# Substitutions at a nanobody interface with Cadherin-23

The surface covered by the binder lay on a cadherin domain of human Cadherin-23. It comprised several β-strands and their adjoining loops, where nonpolar side chains were interspersed with polar and acidic ones. The binder was a nanobody (VHH) of 124 residues. All structures and binding outcomes described here were computed predictions, and none was measured experimentally.

Target sequence: DQPSYQEAVFEDVPVGTIILTVTATDADSGNFALIEYSLGDGESKFAINPTTGDIYVLSSLDREKKDHYILTALAKDNPGDVASNRRENSVQVVIQVLDVNDCRPQF

Starting nanobody sequence: QVQLVESGGGLVQAGDSLRVSCAGSGFGDNVKTEGWFRQAPGKEREFVASISRGGSTVYADSVRGRFTISRDNAESMMYLQMNSLKPEDTAVYYCAAKILLSRVGRFEIFRTYWGQGTQVTVSS

This is the structural model for those sequences.
Amino acid sequence: DQPSYQEAVFEDVPVGTIILTVTATDADSGNFALIEYSLGDGESKFAINPTTGDIYVLSSLDREKKDHYILTALAKDNPGDVASNRRENSVQVVIQVLDVNDCRPQF
Amino acid sequence: QVQLVESGGGLVQAGDSLRVSCAGSGFGDNVKTEGWFRQAPGKEREFVASISRGGSTVYADSVRGRFTISRDNAESMMYLQMNSLKPEDTAVYYCAAKILLSRVGRFEIFRTYWGQGTQVTVSS
Repeated sequence: DQPSYQEAVFEDVPVGTIILTVTATDADSGNFALIEYSLGDGESKFAINPTTGDIYVLSSLDREKKDHYILTALAKDNPGDVASNRRENSVQVVIQVLDVNDCRPQF
Repeated sequence: QVQLVESGGGLVQAGDSLRVSCAGSGFGDNVKTEGWFRQAPGKEREFVASISRGGSTVYADSVRGRFTISRDNAESMMYLQMNSLKPEDTAVYYCAAKILLSRVGRFEIFRTYWGQGTQVTVSS
């Protein structure tokens, strides 16, 4: 029952490239929405900036070893506040790894 | 089709001013944030400045007080006015736009689109 989004990257994408940004709003706050982002198992290939929600490439990809990744991005309202930890939400991001010989990526 | 096209780069002397421009098309009202990044040879691309849809601006410490980002919504143009240029500002300058792709539950999913870059060279 987890909502999801699908994206593609070429296997030669440079390390450090931001491939997507995910953001969530604090459901109860009109003030500073202090949201901490985390990524489930990025398999040492993807990471997320805990402040901005930017998902980026952490190490080089190899389509022959793995041609897709299923990532879970989490948004945690009020990090460090035990009483509010129930407001976690997640979104699944499916990353397909494309061969550099594919000549016309879809926009 | 989202497109971002920079222009206005060039060779200038230290202390000079230069304005680079970014023409954007293809995203309608889906833009959340637009900005400028730069990349010198052998270095990582670094943030320079951004402007939100609401007009709030953010600047990197290295350019605060010297650079001004602005936007002309009627012309779909974003500008970076660069004053008091230093040789350290030499880089390819890229405009970028963070565009909403989808809403999934309480999440908004964005992609950053980049222009081709425009070279700014500041000689001493």

Residues were numbered sequentially along each chain, without an antibody numbering scheme. The starting nanobody engaged the target through its third complementarity-determining region (CDR3), which paired backbone to backbone with the target strand bearing T21 and T23. Each step introduced one or more substitutions into the best design so far, termed the reference, and was compared with it.

## The central CDR3 contacts

Step 1 combined F107I, E108Q and I109S. Binder F107 had rested against target A24, A75, N89, S90 and V91, while binder E108 paired with the backbone of target T23 and binder I109 touched target Y5, L20 and V22. Swapped into the reference, the substitutions severely impaired predicted binding. The variant could not be placed reliably on the target. Loss of nonpolar bulk was a plausible cause, although no single substitution could be blamed.

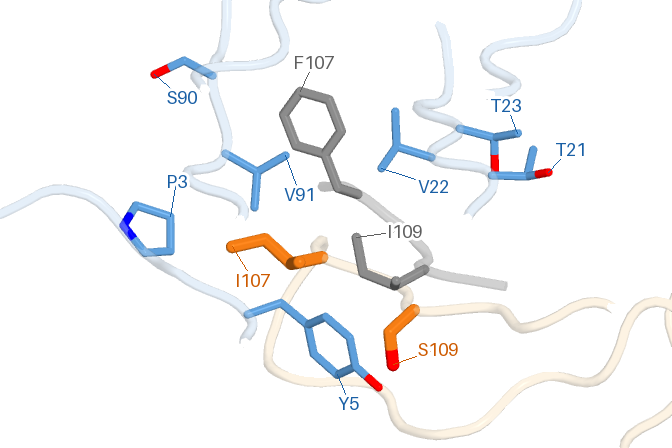
F107I and I109S overlaid on the reference pose near target Y5, V22, S90 and V91, with old side chains in gray, new ones in orange and target residues in blue. Dashes in these pictures mark polar contacts in a single prediction; the text goes by what most predictions agree on, which may be fewer bonds.

Step 2 introduced L101V, shortening a binder side chain that lay against target Y5. The variant outperformed the reference in predicted binding and replaced it. V101 still touched Y5. Binder F37 and T112 gained contact with target I18, and binder R111 with target E7, while binder I109 lost target L20. The more compact valine may have let the loop settle differently along the strand.

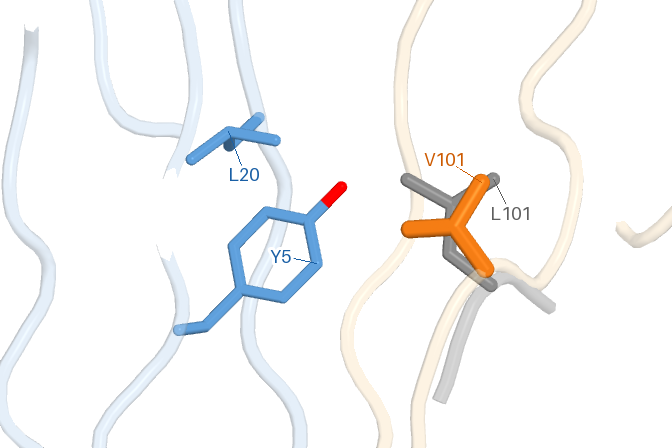
L101V beside target Y5 and L20.

Step 3 tested F107M alone, placing a flexible chain where the binder's ring had met target A24, A75 and N89 to V91. The consequence was weakened predicted binding. Methionine kept all those partners and added target V22, and binder I109 reached target V91, so lost contacts did not explain the result. A flat, rigid ring may fill this patch better and surrender less freedom on binding.

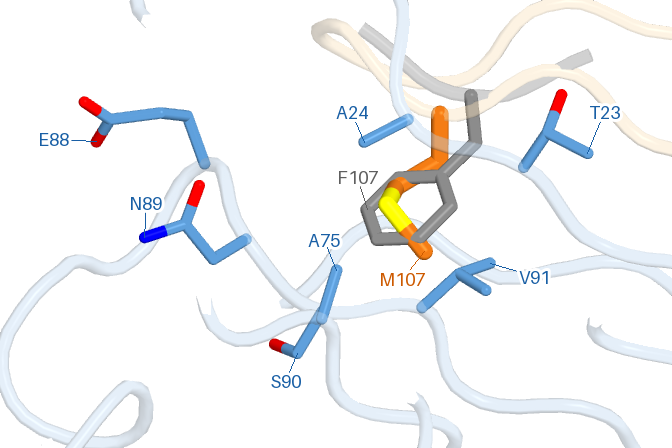
F107M among target A24, A75, N89, S90 and V91.

Step 4 paired K98T with F107H. Binder K98 had lain against target T21 and formed a salt bridge with target D54, while binder F107 occupied the patch around target A75. The variant was predicted to bind far more loosely than the reference, and no dependable arrangement of the complex emerged. Both the shorter threonine and the more polar ring could have contributed.

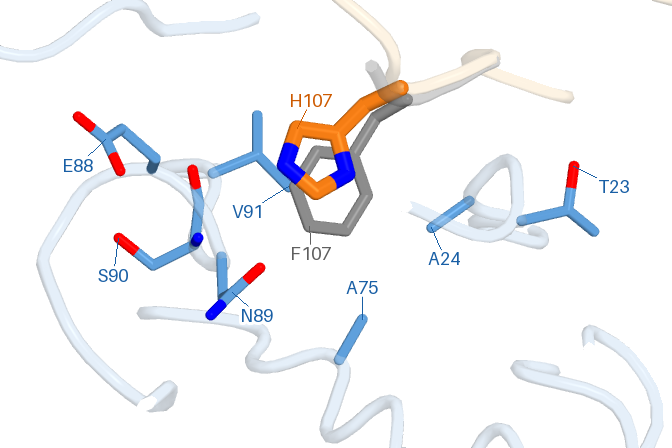
F107H overlaid on the reference pose near target A24, A75, N89 and V91.

## The strand edge and its flanking residues

Step 5 made R111S, removing a binder arginine that touched target L20 and formed a salt bridge with target E7. The substitution seemed inconsequential for predicted binding and was not retained. Serine made a hydrogen bond to E7 instead, suggesting that a small polar partner could stand in for the charge pair.

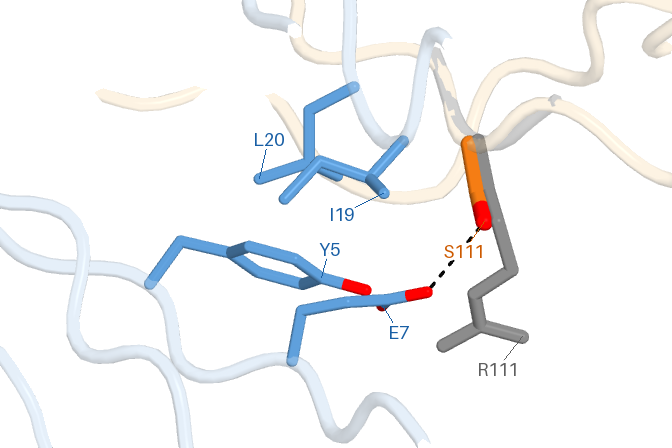
R111S beside target E7 and L20.

Step 6 combined F110L, R111Y and T112G. Binder F110 and T112 had paired with the backbones of target T21 and I19, respectively. T112 also touched target I18, and binder R111 engaged target E7 and L20. Together, the substitutions greatly impaired modelled binding. The nanobody adopted a different pose, with its L110 grazing target A27, its Y111 hydrogen bonded to target D28 and its G112 lacking a stable partner. Glycine may have destabilized the strand pairing, but its effect was not isolated.

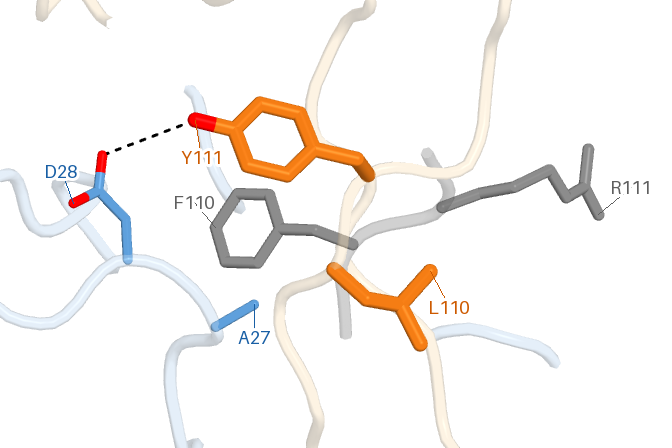
R111Y and F110L near target A27 and D28, with the old binder overlaid on the new pose.

Step 7 introduced F110N at the binder position that paired with the backbone of target T21. The variant's predicted binding paralleled that of the reference, which was kept. The backbone hydrogen bond survived, and binder R106 gained packing against target N89. Position 110 appeared to contribute mainly through its main chain.

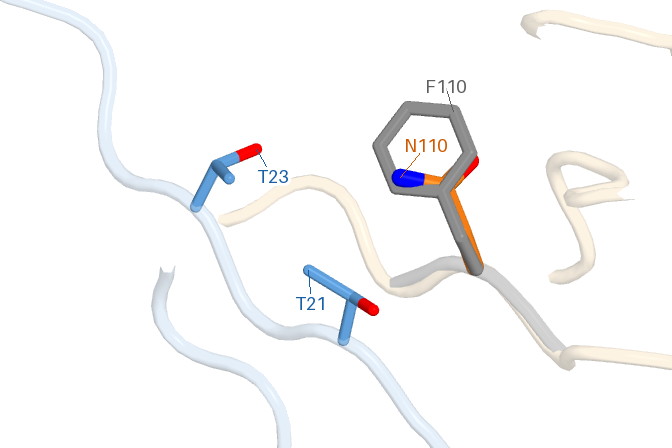
F110N beside target T21 and T23.

Step 8 tested K98H, replacing the binder lysine that reached target T21 and D54. The result was greatly weakened predicted binding. Histidine only brushed target I18, and the pose shifted. Binder F37 lost target I18, and binder R106 lost its bonds to target D77 and N89. A short, rigid, largely neutral ring probably fitted poorly where the slender lysine had been, disturbing distant contacts.

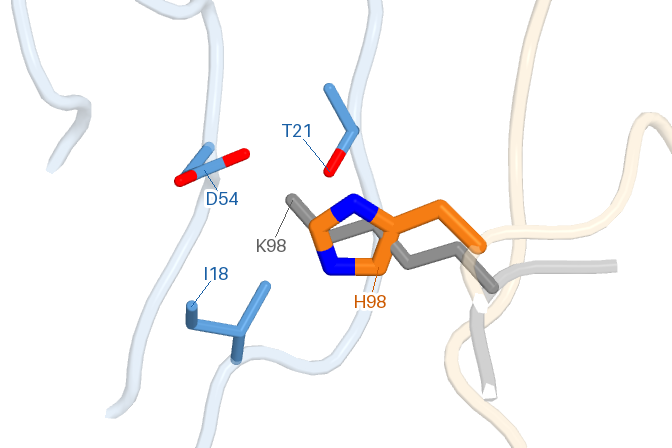
K98H with target I18, T21 and D54.

Step 9 combined K98H with F107V, altering the binder's contacts both with target T21 and D54 and with the patch around target A75. Binding was expected to be far looser than that of the reference. No trustworthy pose was obtained. K98H had been damaging alone, so the cost of the smaller valine could not be separated.

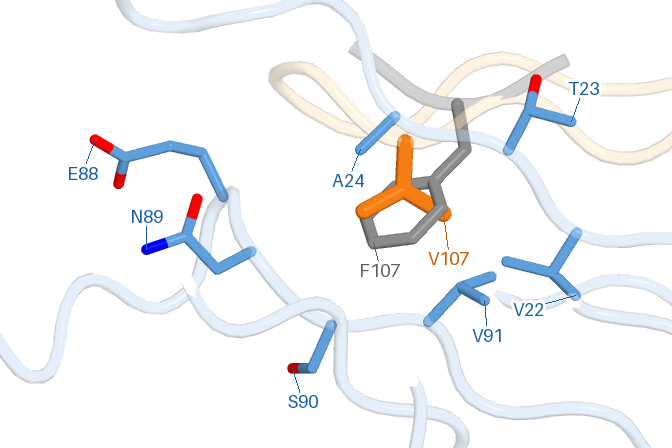
F107V near target A24, N89, S90 and V91.

Step 10 made F110W, enlarging the binder residue paired with target T21. This appeared to make little difference to computed binding and was not carried forward. Tryptophan kept the backbone bond, lay against T21 and hydrogen bonded to target T23, while binder I109 gained target L20 and V22. However, binder F37 and T112 lost target I18, and T112 no longer paired with target I19. The gains and losses may have cancelled.

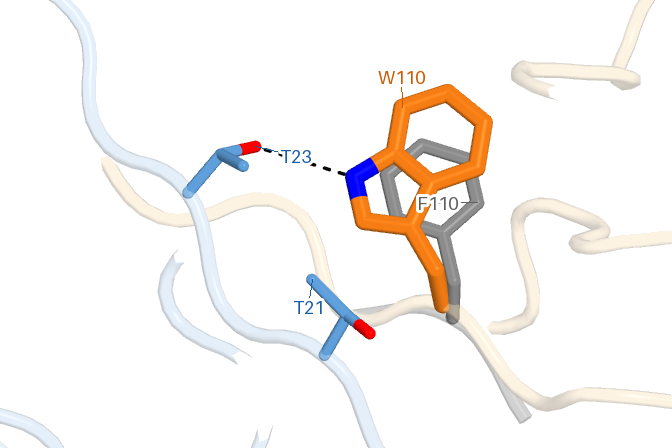
F110W beside target T21 and T23.

Step 11 joined F107E to T112Y. Binder F107 had covered the patch including target A24, A75 and V91, and binder T112 had engaged target I18 and I19. Introduced into the reference, the pair sharply reduced predicted binding. The complex had no well-defined pose. Placing a carboxylate on a largely nonpolar patch was a likely penalty, though neither substitution was tested alone.

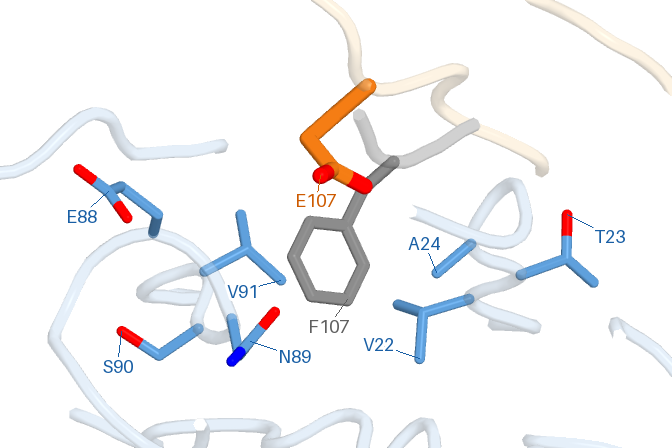
F107E overlaid on the reference pose near target V22, A24, N89 and V91.

## Around target Y5 and binder CDR1

Step 12 introduced S102D at a binder serine lying against target Y5. The variant matched the reference in predicted binding and was not adopted. Aspartate kept that contact, while binder V104 and I109 picked up target S4 and V22, respectively. The site was perhaps exposed enough for the charge to stay solvated.

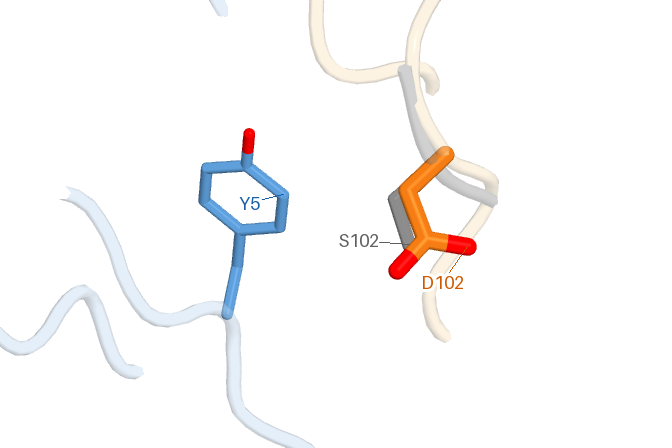
S102D beside target Y5.

Step 13 tested I109Y at another binder residue that touched target Y5. The consequence was a large loss of predicted binding, and the nanobody's position became uncertain. Isoleucine had sat close to target L20, V22 and V91 in various models, a nonpolar space that probably could not accommodate a bulky ring with a hydroxyl tip.

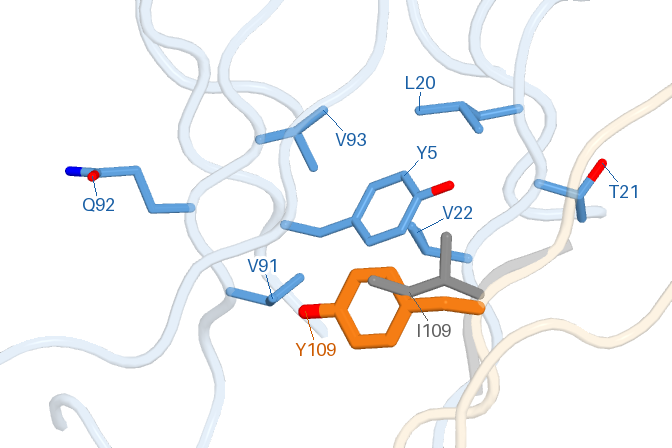
I109Y overlaid on the reference pose among target Y5, L20, V22 and V91.

Step 14 made K32D, reversing the charge of a binder CDR1 residue in marginal contact with target T23. Predicted binding was on par with the reference, which remained in place. Aspartate found no persistent partner. The salt bridge between binder K98 and target D54 also disappeared, suggesting that its loss alone had not accounted for the effect of K98H.

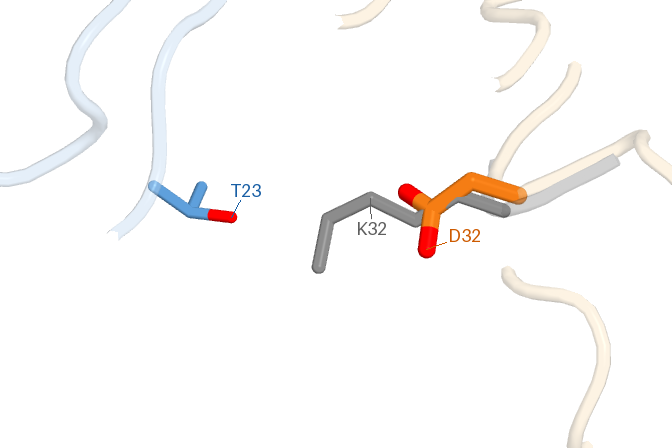
K32D near target T23.

## The flanks of the paired CDR3 segment

Step 15 combined V104T and T112W. Binder V104 had touched target P3 and V91, while binder T112 touched target I18 and paired with target I19. The combination appeared favorable to predicted binding and became the reference. W112 kept the backbone pairing, spread over target I18, I19 and L20, and hydrogen bonded to target T21. Binder T104 retained only P3, and binder K98 again lost its bridge to target D54. Broader nonpolar coverage by tryptophan was a plausible explanation, but neither substitution was isolated.

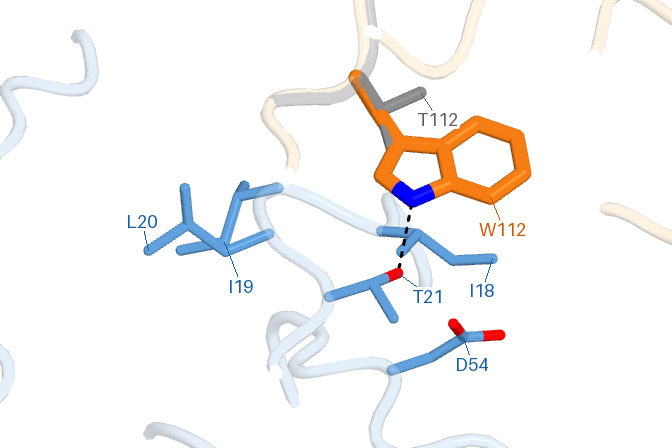
T112W with target I18, I19, L20 and T21.

Step 16 paired R106N with F110T. Binder R106 had hydrogen bonded to target T25 and N89 and formed a salt bridge with target D77, while binder F110 paired with and lay against target T21. The variant underperformed the reference in predicted binding. N106 kept bonds to T25 and N89 but lacked the salt bridge, and T110 kept only its backbone bond. Binder W112 also lost its packing against target I18 and its pairing with target I19. The earlier tolerance at position 110 cast suspicion on the missing arginine, without excluding an effect of threonine.

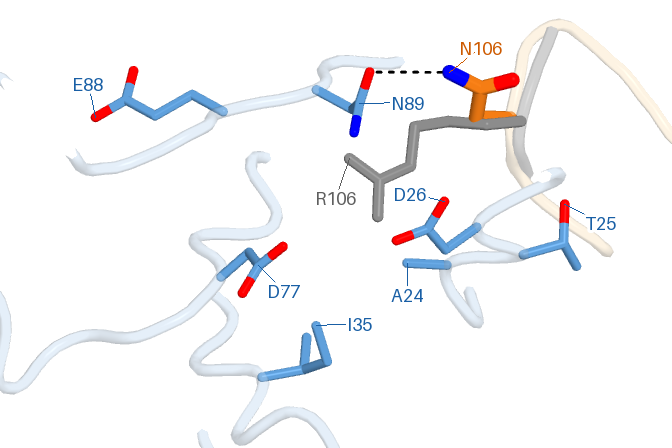
R106N near target T25, D77 and N89.

Step 17 combined V31L, V58T and E108L. Binder V31 in CDR1 and V58 in CDR2 had no lasting target contacts, whereas binder E108 paired with target T23 and touched target T25. The result was strengthened predicted binding, and all three substitutions were retained. L108 kept the same contacts, L31 and T58 remained unengaged, and binder I109 gained target V91. Leucine may have suited the threonine methyl groups better than glutamate did, but the contacts did not establish which substitution mattered.

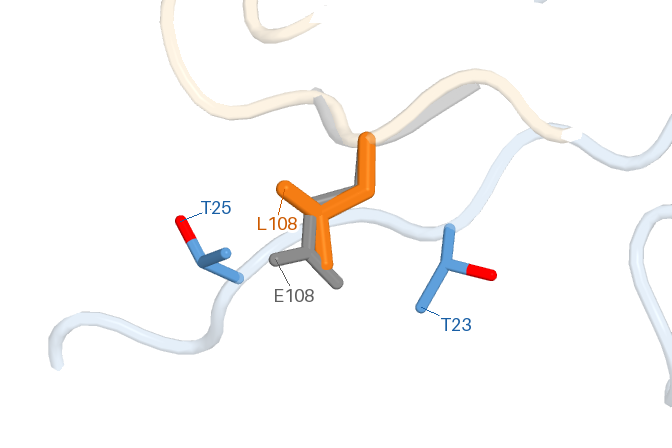
E108L beside target T23 and T25.

## The interface as a whole

The best design was that of step 17, carrying V31L, V58T, L101V, V104T, E108L and T112W. It was predicted to bind far better than the starting nanobody, with a confidently modelled interface that also included binder framework residue W114 against target T17 and I18.

Final nanobody sequence: QVQLVESGGGLVQAGDSLRVSCAGSGFGDNLKTEGWFRQAPGKEREFVASISRGGSTTYADSVRGRFTISRDNAESMMYLQMNSLKPEDTAVYYCAAKILVSRTGRFLIFRWYWGQGTQVTVSS

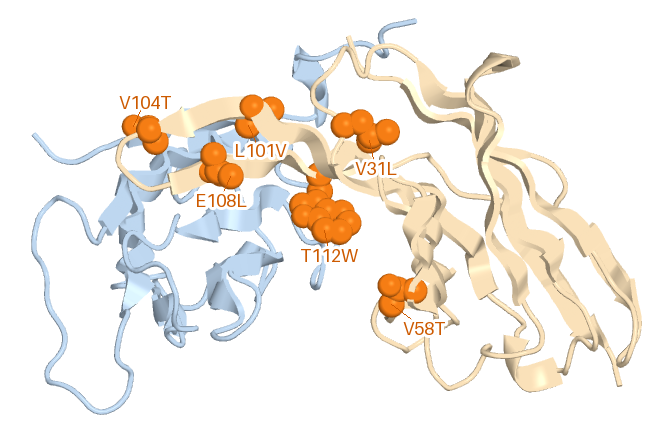
The final complex, with the target in pale blue, the binder in pale orange and side chains that differ from the start as orange spheres.

The predictions favored a CDR3 whose backbone at positions 106, 108, 110 and 112 paired with target T25, T23, T21 and I19, respectively. Among binder side chains, they favored phenylalanine at 107 over the patch of target A24, A75 and V91, isoleucine at 109 beside target Y5, lysine at 98 against target T21, and a compact valine at 101. Support for a large aromatic at 112, a nonpolar residue at 108 and an arginine at 106 facing target D77 came only from combined substitutions. Binder positions 32, 102, 110 and 111 tolerated the single replacements tried.

The predictions argued against replacing binder F107, even with methionine, and against histidine at 98 or tyrosine at 109. With less certainty, they also disfavored serine at 109 and glycine within the paired segment.